The starting design was an antibody Fv that found no well-defined position on its target, a phage tail assembly chaperone from Rhizobium, or possibly one domain of it. All structures here were modelled, and every outcome was a prediction drawn from scoring the modelled interface, not a measurement.

Target sequence: MTAKKVILTSLKADLDREKKGDWIPFPDWEGVKFNVSALTLPEYETARGLMFQRLQKTYGDAPVPTEVLNAELGQLYAEHILHGWEGLDEEYSPEHALATLSNPEYRVVVQAVGWCAAKISQIEAKYTAAEGGNSSPPSVTG

Starting design: VH: QITLKESGPTLVKPTQTLTLTCTFSGFPLTSAFLAVSWIRQPPGKALEWLASIKHKDEKYYNPSLKSRLTVTKDTSKNQVVLTMTNMDPVDTATYYCARIFQFTPDYWGQGTLVTVSS VL: DIQMTQSPSSLSTSVGDRVTITCRASQDVISFLAWYQQKPGKAPKLLIYDAIILQSGVASRFSGSGSGTDFTFTISSLQPEDVATYFCQQGFDDLKTFGQGTKLEIK

Residues were numbered sequentially along each chain, not by an antibody convention. Each change was made to the best design so far, called the working design, and judged against it.

Changing heavy-chain phenylalanine 33 to tyrosine, in CDR-H1, lowered predicted affinity. The Fv had no reliable placement with or without the added hydroxyl, so no contact could explain the decline. Phe33 stayed.

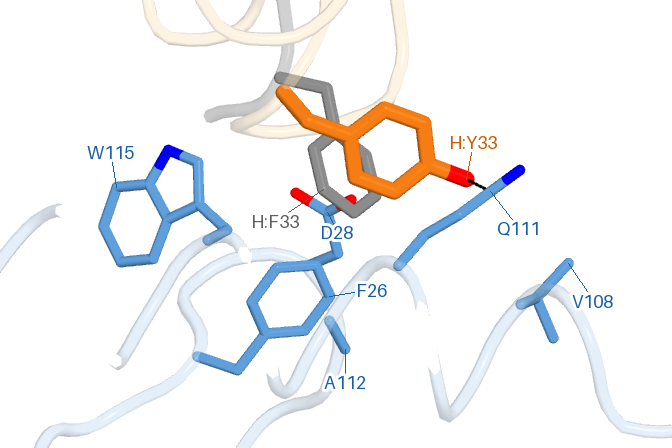
Heavy-chain phenylalanine 33 (gray) to tyrosine (orange), with target residues including Phe26, Gln111 and Trp115 in blue. In every panel, a dashed line is a polar contact in that particular model; some don't hold up in repeat predictions, and the text doesn't count them.

Changing heavy-chain phenylalanine 33 to leucine raised predicted affinity sharply. The Fv now took a defined position, with Leu33 resting against target Phe26, Gln111 and Trp115. A smaller, branched hydrophobic side chain probably fitted this partly aromatic patch better than a rigid ring. This became the working design.

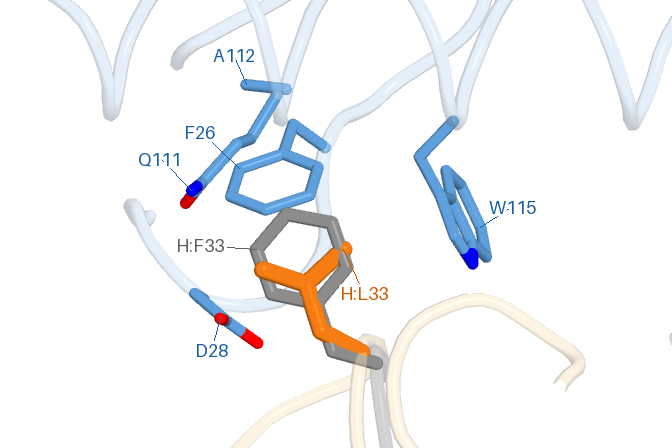
Heavy-chain phenylalanine 33 to leucine, with target Phe26, Gln111 and Trp115.

The design changing heavy-chain leucine 33 to histidine greatly underperformed in silico. Leucine's packing against target Phe26, Gln111 and Trp115 gave way to an uncertain placement. Every ring tried here had left the Fv unsettled, which suggested a preference for an aliphatic shape. Leu33 was retained.

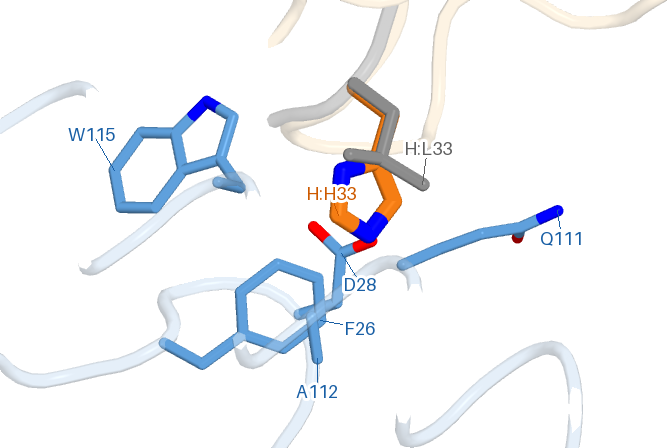
Heavy-chain leucine 33 to histidine, laid onto the earlier design's pose, with target Phe26, Gln111 and Trp115.

In CDR-L3, changing light-chain aspartate 93 to serine sent computed binding down, and the change was dropped. Aspartate had no consistent target partner, and serine only grazed target Ser139 and Thr141. The Fv moved, however, and neighbouring light-chain Phe92 lost its packing against target Ser121 and its backbone hydrogen bond to target Gln122, so the cost was probably indirect.

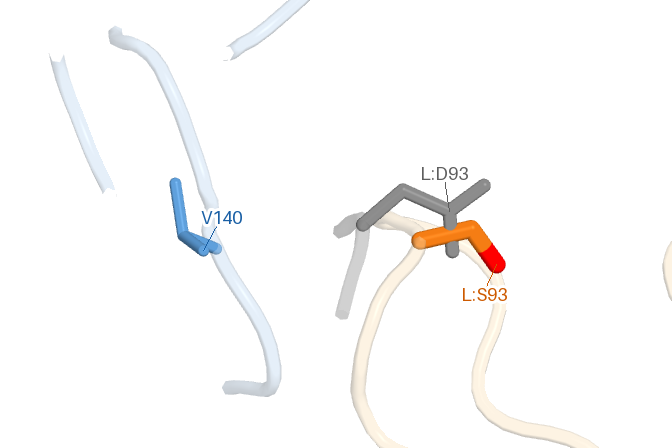
Light-chain aspartate 93 to serine, with target Val140.

Changing heavy-chain lysine 54 to glycine, in CDR-H2, was inferior by the score. It removed a positive charge lying close to the similarly charged target Lys119, but glycine made no lasting contact, and light-chain Phe92 came away from target Ser121. Added loop flexibility may have outweighed any relief from repulsion. Lys54 was kept.

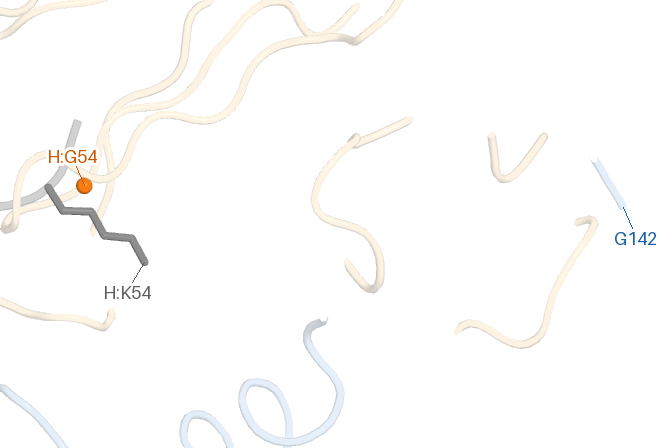
Heavy-chain lysine 54 to glycine, with target Gly142.

On changing light-chain isoleucine 52 to glutamine, in CDR-L2, predicted affinity increased. Isoleucine had leaned against target Phe52. Glutamine preserved that contact and added a hydrogen bond to target Arg48, apparently suiting a spot where an aromatic ring lay beside a charged donor. The change was carried forward.

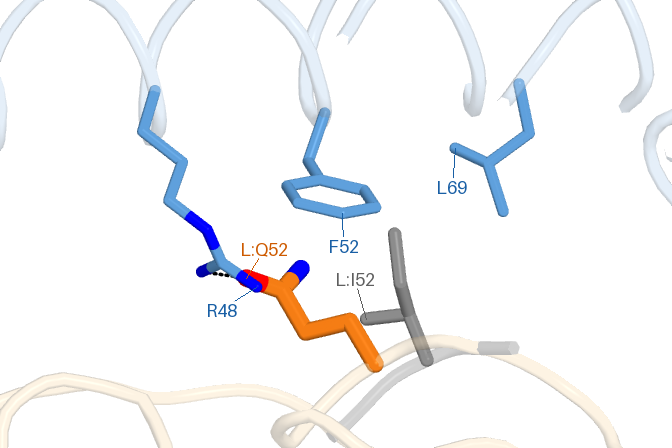
Light-chain isoleucine 52 to glutamine, with target Arg48, Phe52 and Leu69.

Changing heavy-chain leucine 34 to lysine, in CDR-H1, underperformed in silico and was not kept. Neither residue engaged the target consistently, so the contacts did not explain the result. The new charge may have disturbed the loop carrying heavy-chain Leu33.

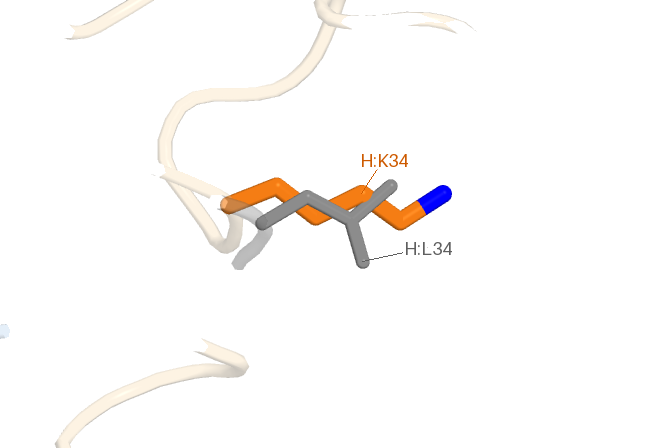
Heavy-chain leucine 34 to lysine, with no target residue near enough to draw.

With a change of light-chain glycine 91 to tyrosine, in CDR-L3, predicted affinity fell. Neither residue held a target contact, but the hydrogen bond between light-chain Gln52 and target Arg48 disappeared. The bulky ring may have perturbed the neighbouring loops while adding nothing to the interface. Gly91 remained.

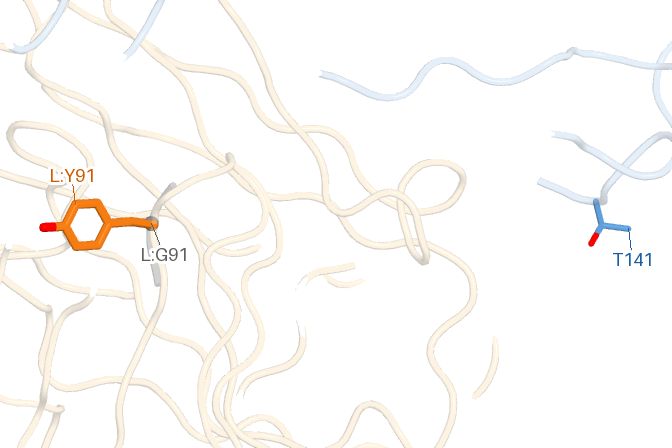
Light-chain glycine 91 to tyrosine, with target Thr141.

Changing light-chain glutamine 52 to valine decreased predicted affinity. Valine still met target Phe52, but its side chain could not hydrogen-bond to target Arg48. The Fv also shifted, and light-chain Ile53 lost contact with target Phe52. Glutamine stayed, its advantage over both isoleucine and valine pointing to the value of reach and a polar tip.

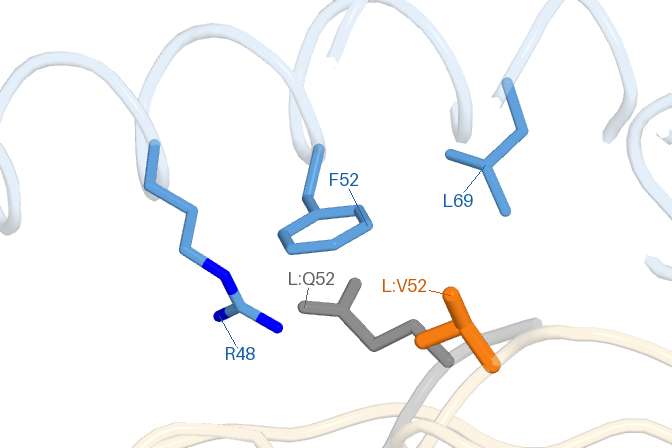
Light-chain glutamine 52 to valine, with target Arg48, Phe52 and Leu69.

The design changing light-chain aspartate 94 to threonine, in CDR-L3, was far inferior by the score and was discarded. Aspartate had made no persistent target contact, whereas threonine brushed target Val140 and the Fv changed position. That faint contact did little to explain so large a loss.

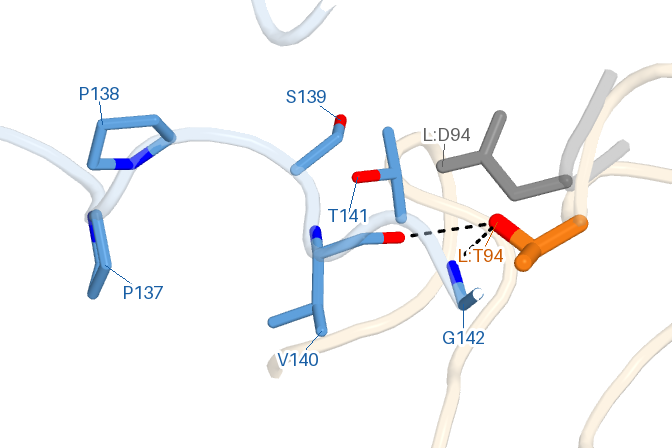
Light-chain aspartate 94 to threonine, with target Pro137 through Gly142.

After a change of light-chain aspartate 94 to methionine, computed binding went down steeply. The Fv could no longer be placed with confidence. Since both a small polar and a long hydrophobic replacement fared poorly, Asp94 may have contributed through its charge or by shaping the loop, despite lacking a stable target partner. It was retained.

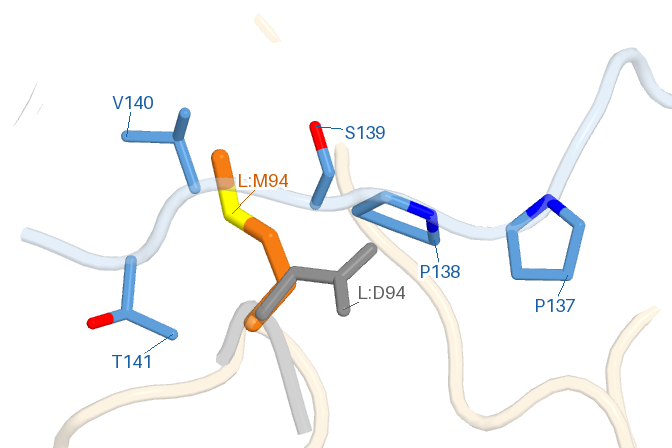
Light-chain aspartate 94 to methionine, laid onto the earlier design's pose, with target Pro137 through Thr141.

In CDR-H3, changing heavy-chain glutamine 102 to methionine outperformed the working design in silico and was adopted. Glutamine had lain against target Gln111, whereas methionine, with the Fv repositioned, lay against target Trp115. Its flexible, nonpolar side chain plausibly matched the broad indole ring better than an amide could.

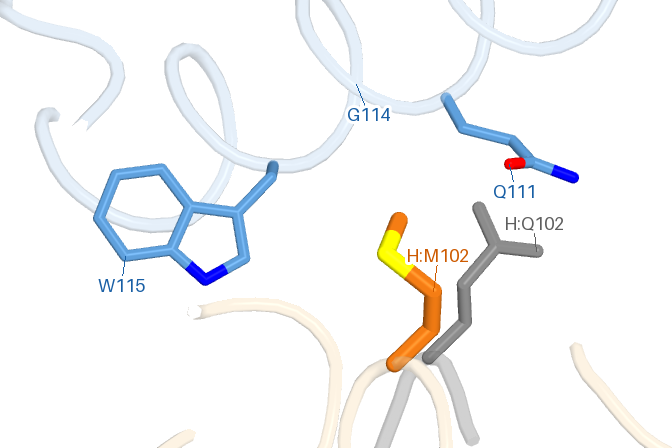
Heavy-chain glutamine 102 to methionine, with target Gln111, Gly114 and Trp115.

Changing light-chain isoleucine 30 to glutamine, in CDR-L1, made predicted affinity fall. Isoleucine had covered target Leu39 and Thr40, but glutamine kept only the threonine contact, and the Fv shifted. Losing the hydrophobic pairing with target Leu39 was the likely cost, and Ile30 stayed.

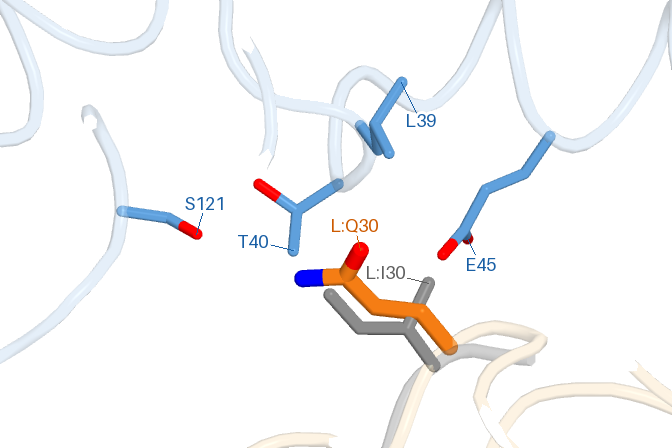
Light-chain isoleucine 30 to glutamine, with target Leu39, Thr40, Glu45 and Ser121.

Changing light-chain aspartate 50 to glutamate, in CDR-L2, left computed binding about level. The backbone hydrogen bond to target Arg48 survived, while the salt bridge to that arginine was lost, suggesting that the ion pair contributed little. The working design kept Asp50.

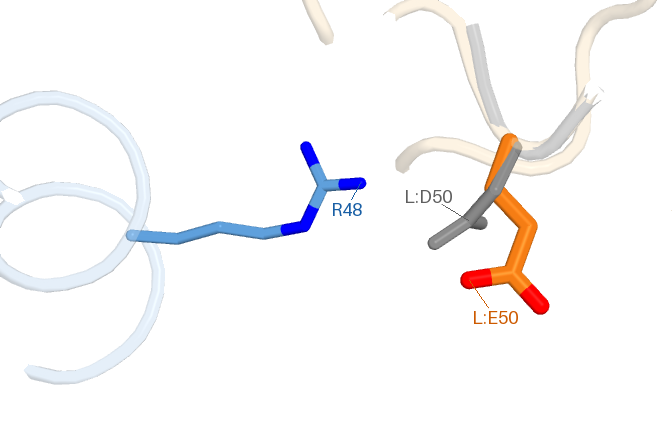
Light-chain aspartate 50 to glutamate, with target Arg48.

The design changing light-chain serine 31 to histidine, in CDR-L1, was superior by the score. Serine had scarcely reached target Arg48. Histidine packed against both Arg48 and Tyr44 of the target and hydrogen-bonded to the tyrosine. The larger polar ring apparently more than repaid the accompanying loss of the salt bridge between light-chain Asp50 and target Arg48. His31 joined the working design.

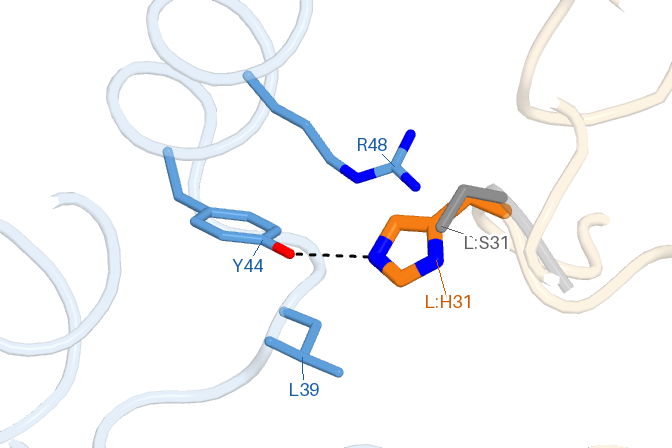
Light-chain serine 31 to histidine, with target Leu39, Tyr44 and Arg48.

On changing heavy-chain threonine 30 to arginine, in CDR-H1, predicted affinity was essentially unchanged. Both residues only skimmed target Asp28, and arginine formed no salt bridge despite its complementary charge. Thr30 was left in place.

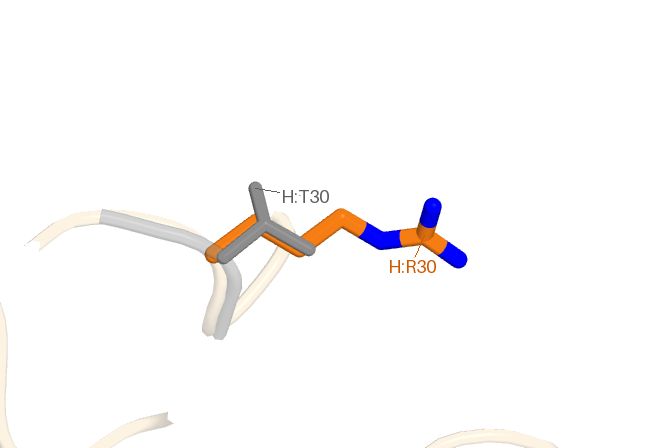
Heavy-chain threonine 30 to arginine, with no target residue near enough to draw.

The best design overall combined heavy-chain Leu33 and Met102 with light-chain His31 and Gln52. It far outperformed the starting design in silico, and its interface was predicted with confidence.

Final design: VH: QITLKESGPTLVKPTQTLTLTCTFSGFPLTSALLAVSWIRQPPGKALEWLASIKHKDEKYYNPSLKSRLTVTKDTSKNQVVLTMTNMDPVDTATYYCARIFMFTPDYWGQGTLVTVSS VL: DIQMTQSPSSLSTSVGDRVTITCRASQDVIHFLAWYQQKPGKAPKLLIYDAQILQSGVASRFSGSGSGTDFTFTISSLQPEDVATYFCQQGFDDLKTFGQGTKLEIK

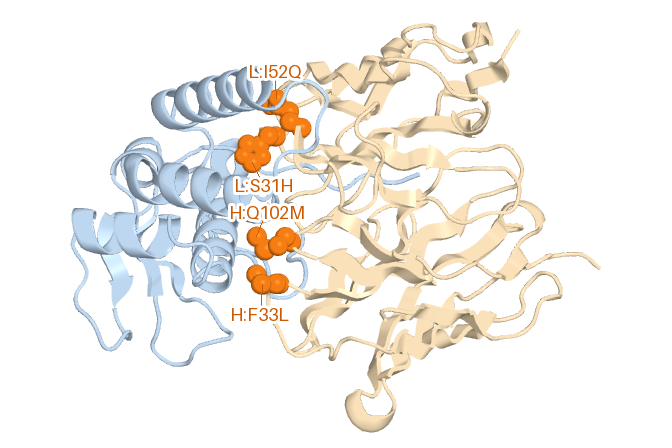
The whole final complex, with the target pale blue, the binder pale orange and the side chains that differ from the start as orange spheres.

Taken together, the predictions favored a hydrophobic cluster around target Trp115, supplied by heavy-chain Ala32, Leu33, Met102 and Phe103. Leucine was preferred to every ring tried at heavy-chain position 33, and methionine to glutamine at 102. On the target helix bearing Tyr44, Arg48 and Phe52, they favored side chains able both to pack and to hydrogen-bond, namely light-chain His31 and Gln52, accompanied by light-chain Ile53 and the backbone hydrogen bond at light-chain Asp50. Target Leu39 was best met by hydrophobic light-chain Ile30, alongside light-chain Phe32. Further contacts, never varied directly, joined heavy-chain Ser31 to target Asp28, light-chain Phe92 to target Ser121 and Gln122, and light-chain framework Ser60 to target Asp61 and Pro63.

The predictions gave no reward for arginine at heavy-chain position 30 or a longer acid at light-chain position 50. They disfavored rings at heavy-chain position 33, glutamine at light-chain position 30 and branched hydrophobic residues at light-chain position 52. They also favored leaving heavy-chain Leu34 and Lys54 and light-chain Gly91, Asp93 and especially Asp94 alone: none made a clearly favorable target contact, yet every replacement tried lowered predicted affinity.